# A nanobody against a DNA base-flipping protein

A glutamine on a helix of the target, a DNA base-flipping protein, sits where the nanobody's CDR1 and CDR2 loops meet. Around it lie nonpolar helical side chains and loops of mixed polar and hydrophobic character.

Target sequence: MDNHDSFPQRVYQILAAIPEGYVTTYGDIALLAGSPRAARQVGGVLKRLPEGSRLPWHRVVNRMGLLSLTGPDFLRQRAALVAEGIPVSGDGQIDMARYRWRI

Starting nanobody: EVQLVESGGGLVQPGGSLRLSCAASGRTSSIIISAWYRQAPGKGRELVAGITSGGFTFYADSVKGRFTISRDNAKNTLYLQMNSLRPEDTAVYYCAAFARLPGASDDDYDGIRGYWGQGTLVTVSS

Here is the predicted structure of the unmutated complex.
């Protein structure tokens, strides 16, 4: 009976499983991790990932479908999404009707 | 390494049930999350359900209340019980496992590799 996952562990585990070619939101991750009001905490957990992490943090956007990072992190996130075939506008907007993972 | 083999797919009428199985072998103790995905013709692969190594389960909204993911650790086998099937559930269903690389600590999520089965077709048609 090893039901010992912490909230950050559940976030990382769920993050690893987000399908390629789709995005989800901080709120959706919080919901899936069992803490539906913890979207802000999900953001904090993702910021702790090292710069070279292979976890698909780039597939997580805000509720409005905007990339919420700035500077070099925004550019890296946008490039990773475009490489998966997800168009991102200059302002960081994604067509959520088309690319949002339904959960 | 981890090897995954799915079974249990087939043709079923709407409202019917199927149970998918996914037998895992190899470095199964390193798995941190297992999941079922599906891919309908002409569409992207989507998550259906997942179960963490700690036993926490989660589901896509489209299957909540109808599908149940479970695991038998003694047999290293992942299951998906699918009830109240609908034509829109028609897809190839894939089992996936995500595991820590050798030498990674329990807290090290940078060394994760995904492993995939070859898929099993589920057709829901009247």

Numbering runs sequentially along each chain, with no antibody scheme, and the glutamine is target Q13. In the starting design, CDR2 also reaches target D5, R10, I14 and L32 to G34. CDR3 lies against target Y12, A16, A17, S53 and L55, and the framework meets target A17, P19, W101 and I103.

All structures and binding outcomes here are computed predictions, judged by how a model scores the interface, and none is measured. Each candidate is made from the best design so far, called the reference, and compared with it.

## The helix face at target Y12 and Q13

The first candidate carries Y109M in CDR3, where the tyrosine rests against target Y12. It is far inferior by the score. The model cannot place this nanobody with confidence, so there are no new contacts to read. A flexible methionine may be a poor substitute for a ring lying against the target's tyrosine.

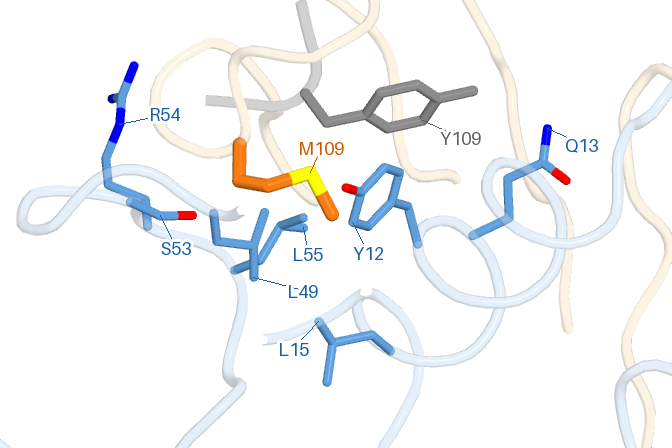
Y109M is laid onto the reference pose, with the old side chain gray, the new one orange, and target residues including Y12, S53 and L55 blue. Here and below, any dashes link polar atoms that lie close in one sampled model; the text goes by what most predictions agree on, which may be fewer bonds.

In CDR1, I32W replaces an isoleucine that touches target Q13 and hydrogen-bonds to it through the backbone. The swap is a predicted gain, and this candidate becomes the reference. The tryptophan keeps both interactions and also reaches target Y12 and A16. Its broad indole probably covers nonpolar helix surface that isoleucine leaves open.

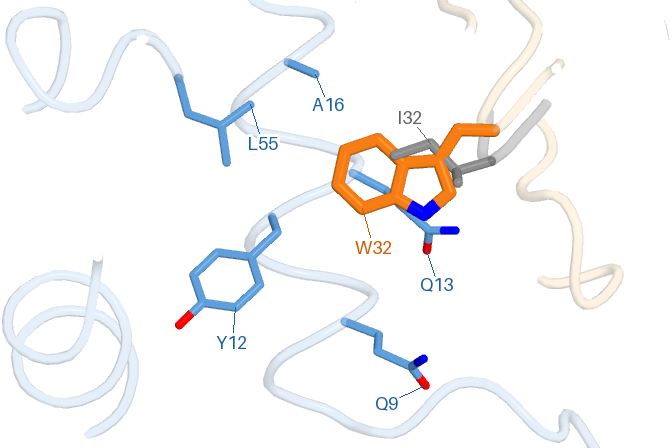
I32W is shown with target Q9, Y12, Q13, A16 and L55.

## The flanks: the target's N-terminal region and R54 loop

Binder F56, in CDR2, lies among target N3, R10, L32 and A33. Swapping it for leucine, F56L, brings a large predicted loss, and no reliable pose emerges. Leucine is still hydrophobic, which suggests that this spot depends on the size or flat face of the ring.

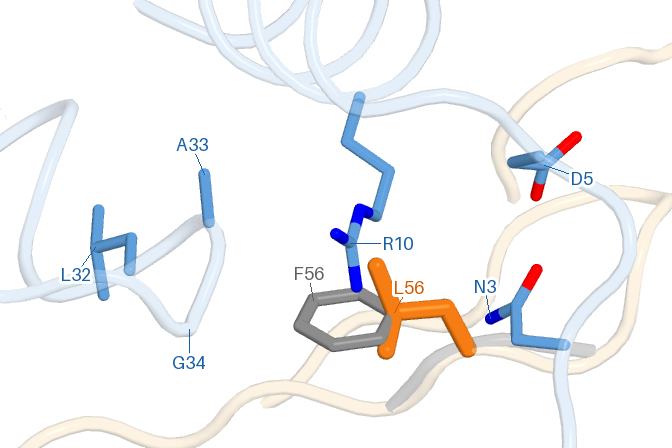
F56L is overlaid on the reference pose near target N3, R10, L32 and A33.

D110A removes a CDR3 aspartate that contacts target S53 and R54 and hydrogen-bonds to the backbone of the latter. The candidate is superior by the score, so the reference now carries both I32W and D110A. The alanine bonds to target R54 through its own backbone. Binder Y109 gains a backbone-to-backbone bond with that arginine, and the backbone of binder S53 bonds to target Q13. Binder W32 gives up its bond to Q13 and picks up target L55. A small, neutral side chain may let CDR3 settle against the target's main chain without the cost of stripping water from a charge.

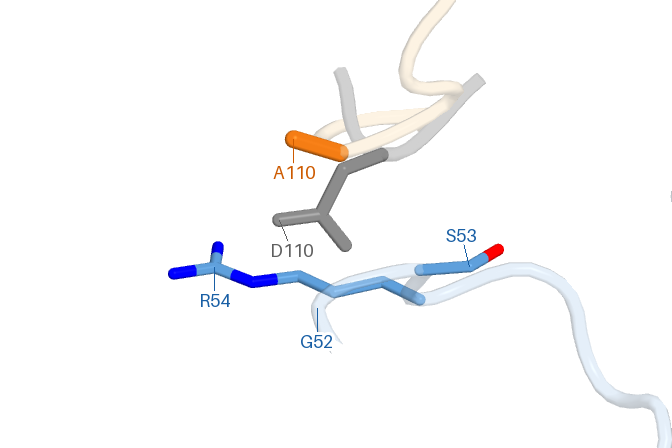
D110A appears beside target G52, S53 and R54.

The next swap, G54Y, puts a bulky ring on a CDR2 glycine whose backbone hydrogen-bonds to target D5. By the score it is far inferior, and the binding mode becomes uncertain. The turn plausibly needs glycine's backbone freedom, or passes too close to the target to fit a tyrosine.

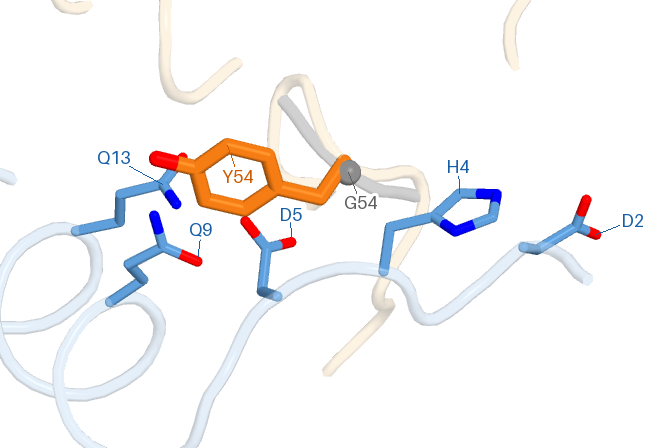
G54Y is set on the reference pose with target D2, H4, D5, Q9 and Q13.

Binder Y109 now touches target Y12 and L55 and shares a backbone bond with target R54. The Y109P candidate gives a predicted loss. Proline still meets Y12 and L55, but the backbone bond is gone. Binder W32 leaves target L55 and regains its bond to target Q13, while binder S53 loses its backbone bond there. Proline's compact ring seems to preserve packing better than methionine does, though its constrained backbone, with no amide hydrogen, may pair poorly with the target loop.

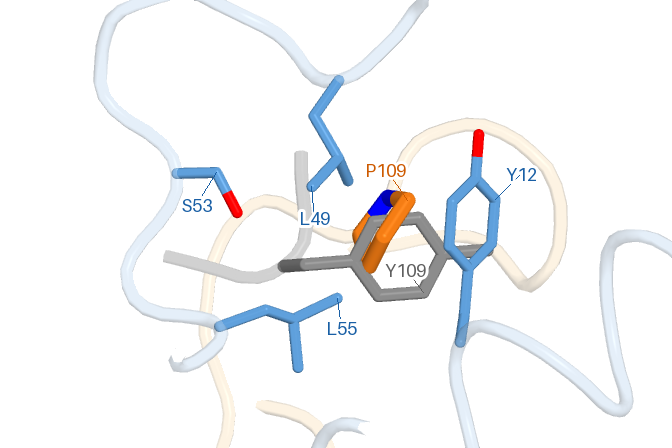
Y109P is drawn among target Y12, L49, S53 and L55.

F56E introduces a negative charge where the binder's phenylalanine sits against target N3, R10 and A33. The predicted loss is large, and the model finds no convincing arrangement of the complex. A salt bridge to R10 might look attractive, but it apparently cannot replace a ring lying along the arginine and alanine.

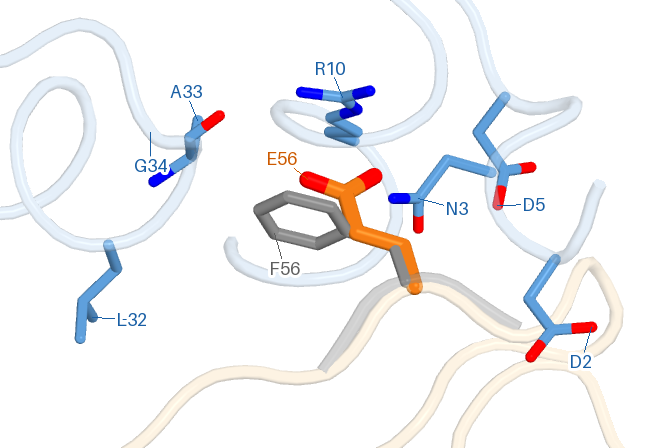
F56E is superimposed on the reference pose near target N3, D5, R10 and A33.

## CDR2 at target D5 and Q13

Binder T52 hydrogen-bonds to target D5 and leans on target Q13. With T52A, the candidate is far inferior by the score. Alanine still touches Q13 but has no hydroxyl to offer D5. Backbone bonds also disappear between binder S53 and target Q13, binder G54 and target D5, and binder Y109 and target R54. The threonine likely holds CDR2 in a position that supports a wider polar network.

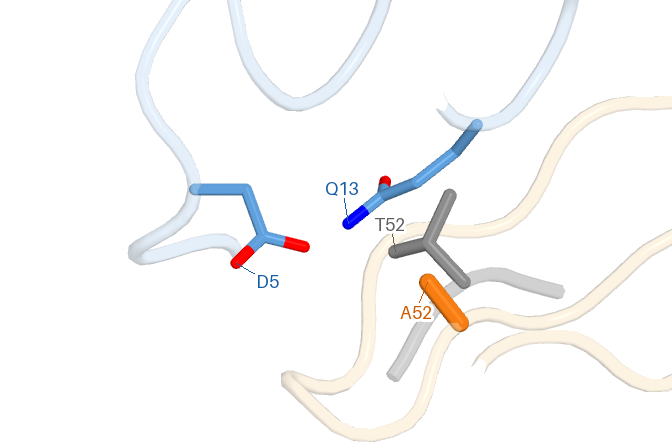
T52A is shown with target D5 and Q13.

Next door, S53L replaces a binder serine that bonds to target Q13 through both side chain and backbone. The score is essentially unchanged, and the reference keeps its serine. Leucine retains the backbone bond, while the side-chain bond goes, as does the bond from binder Y109 to target R54. The main chain seems to matter more here than the hydroxyl.

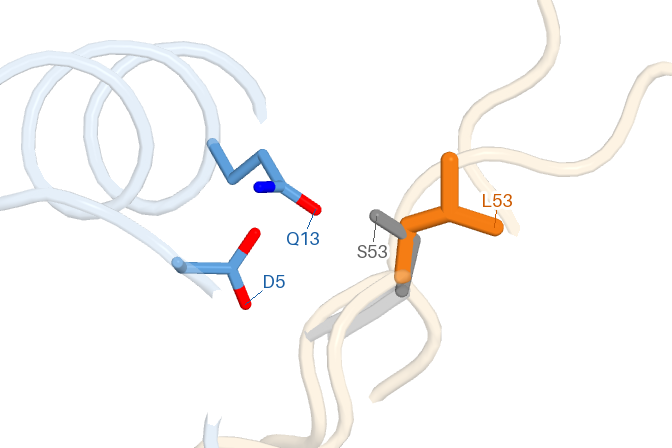
S53L is viewed alongside target D5 and Q13.

## CDR3 and CDR2 on either side of the helix

In CDR3, I112V shortens an isoleucine that only grazes target A16 and L55. The result is a predicted gain, and the swap joins I32W and D110A in the reference. Valine sits against A16, and binder Y37 gains contact with target P19. The backbone-to-backbone bond with target R54 passes from binder Y109 to A110, and the Y109 backbone now bonds to target S53. Removing a little bulk may let the loop and framework seat more closely.

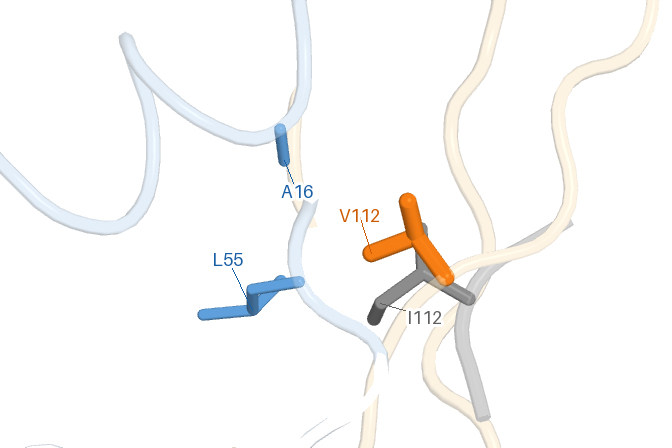
I112V appears with target A16 and L55.

F56R places a long, positive side chain at the CDR2 position that contacts target N3, R10 and A33. This candidate is far inferior by the score and has no dependable pose. Repulsion from R10 could contribute, but since leucine and glutamate also fare badly, loss of the ring is the simpler explanation.

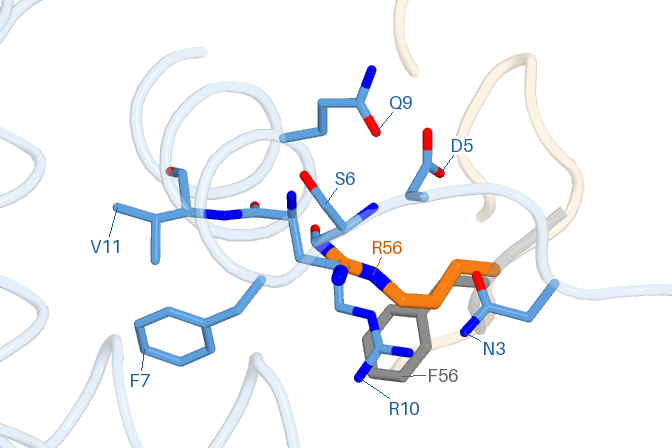
F56R is laid onto the reference pose near target N3, D5, F7 and R10.

T52Y exchanges the binder threonine that bonds to target D5 and touches Q13 for a larger residue that also bears a hydroxyl. A large predicted loss follows, with the nanobody's placement unresolved. Tyrosine's hydroxyl sits much farther from the backbone. Together with the alanine result, this suggests that the position needs a hydrogen-bonding group on a short side chain.

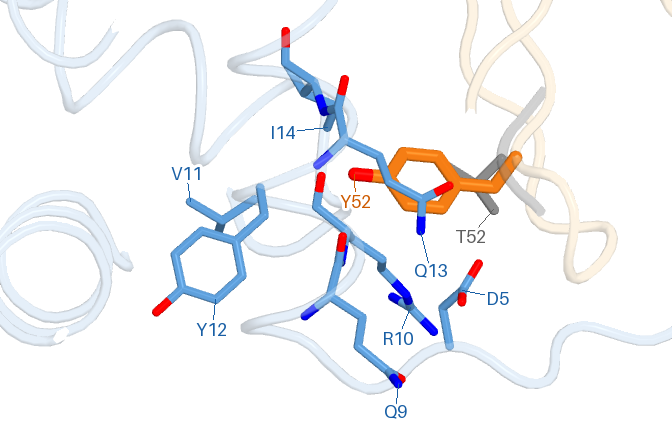
T52Y is overlaid on the reference pose beside target D5 and the stretch from Q9 to I14.

Binder G111, in CDR3, makes only glancing contact with target R54 and L55. The G111Y candidate is inferior by the score. The tyrosine finds no consistent partner on the target, binder Y37 loses target P19 and W101, and binder Y109 loses its bond to target S53. The added bulk probably disturbs the seating of the loop while supplying no packing in return.

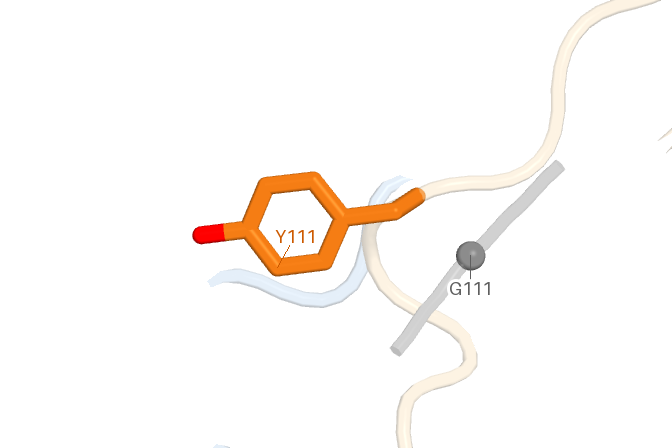
G111Y is shown with the reference binder laid onto the new pose and no target residue near enough to draw.

V112M lengthens the CDR3 valine that rests on target A16. It produces a large predicted loss. Methionine reaches both A16 and target L55, yet binder Y37 again parts from target P19 and W101. With valine ahead of both isoleucine and methionine, a longer side chain here may prop the framework away from the target, outweighing the local contact it adds.

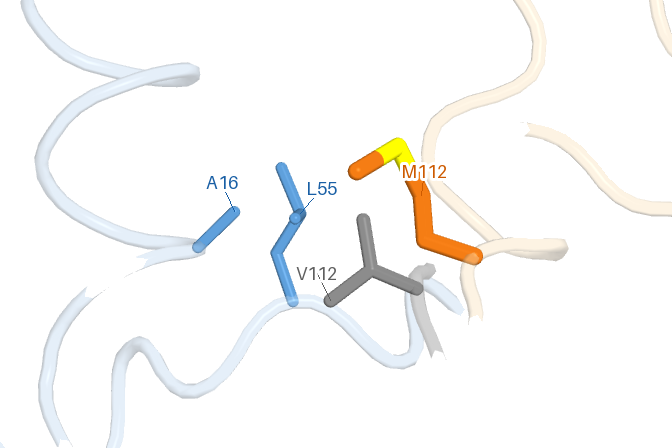
V112M is drawn next to target A16 and L55.

## From target Q13 to the I14, L32 and A33 patch

I33G strips the side chain from a CDR1 residue that lies against target Q13. By the score, the candidate is far inferior. Glycine only brushes Q13, and binder G54 loses a backbone bond with target H4. Target A16 now meets binder F98 in place of V112. The isoleucine likely both fills space against the helix and steadies the neighboring loops.

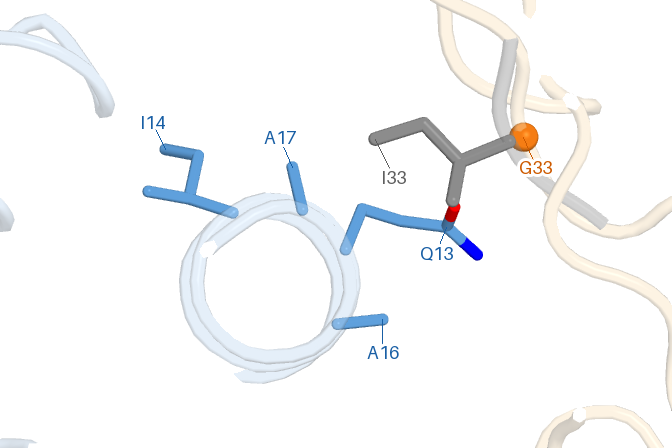
I33G is shown with target Q13, I14, A16 and A17.

Binder F58, in CDR2, covers target I14 and L32. The F58L swap is a large predicted loss and leaves the model without a trustworthy pose. Leucine suits the nonpolar chemistry of this patch but may be too short, or the wrong shape, to span it.

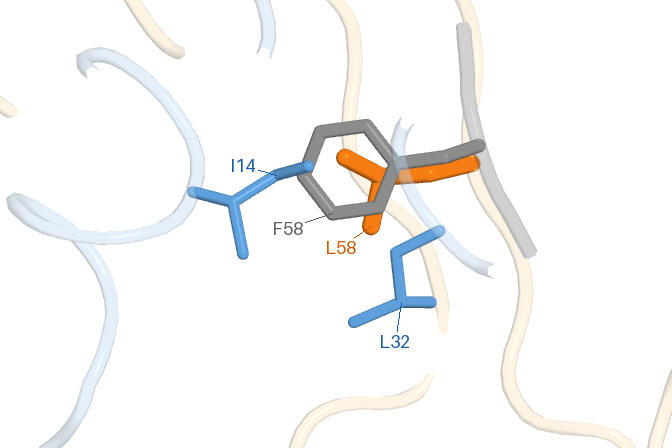
F58L is set on the reference pose beside target I14 and L32.

F56N offers a small, neutral amide in place of the binder ring that meets target N3, R10 and A33. It is far inferior by the score, and again no clear binding mode forms. Aliphatic, acidic, basic and neutral polar replacements all fare alike, which points to a need for the aromatic ring itself.

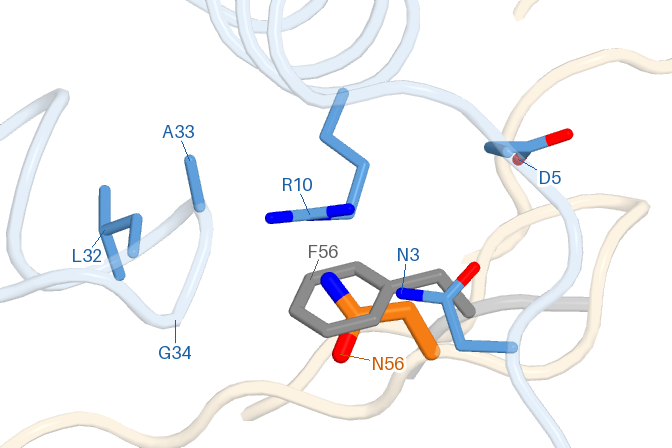
F56N is superimposed on the reference pose among target N3, R10, L32 and A33.

F58W enlarges the binder's aromatic side chain over target I14 and L32. The predicted loss is large, and the complex cannot be modelled with confidence. Since a smaller and a larger hydrophobic residue both fall short, the patch appears to select for phenylalanine's shape.

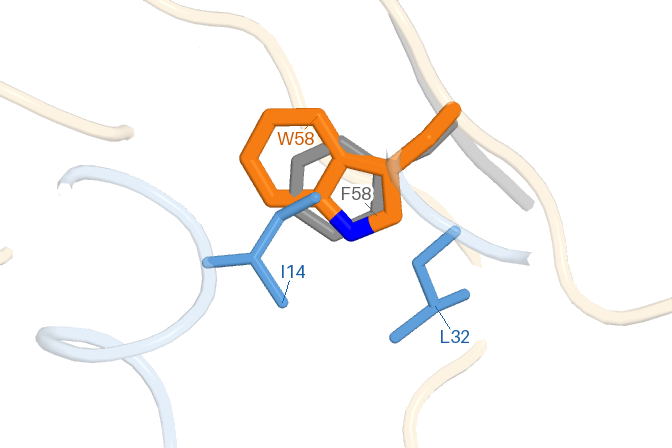
F58W is laid onto the reference pose with target I14 and L32.

## The whole interface

The best design carries I32W, D110A and I112V. It is far superior to the starting nanobody by the score, and its interface is predicted with confidence.

Final sequence: EVQLVESGGGLVQPGGSLRLSCAASGRTSSIWISAWYRQAPGKGRELVAGITSGGFTFYADSVKGRFTISRDNAKNTLYLQMNSLRPEDTAVYYCAAFARLPGASDDDYAGVRGYWGQGTLVTVSS

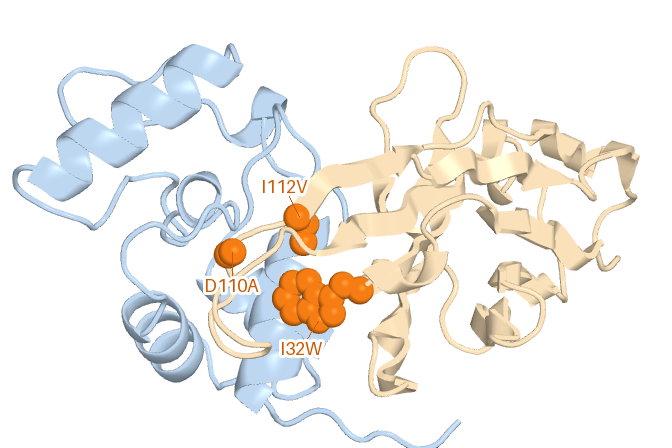
The final complex has the target in pale blue and the binder in pale orange, with the side chains from I32W, D110A and I112V as orange spheres.

The predictions favor a binder that covers the helix around target Q13. In CDR1, that means a broad aromatic at position 32, where tryptophan spans target Y12, Q13, A16 and L55, with isoleucine kept at 33. In CDR2, they favor threonine at 52 and glycine at 54 for hydrogen bonds to target D5 and H4. Phenylalanine is preferred at 56, against target N3, R10 and A33, and at 58, against target I14 and L32. Binder position 53 accepts either serine or leucine.

In CDR3, the preferred pattern is tyrosine at 109 against target Y12, followed by small residues: alanine at 110, pairing with the backbone of target R54, glycine at 111, and valine at 112 on target A16. This arrangement goes with framework Y37 resting on target P19 and W101, while framework L47, which no candidate alters, meets target L32, W101 and I103.

The predictions argue against replacing either CDR2 phenylalanine or binder Y109, trimming binder positions 33 or 52, and adding bulk at 52, 54, 111 or 112. Among the swaps tried, a larger side chain improves predicted binding only at binder position 32.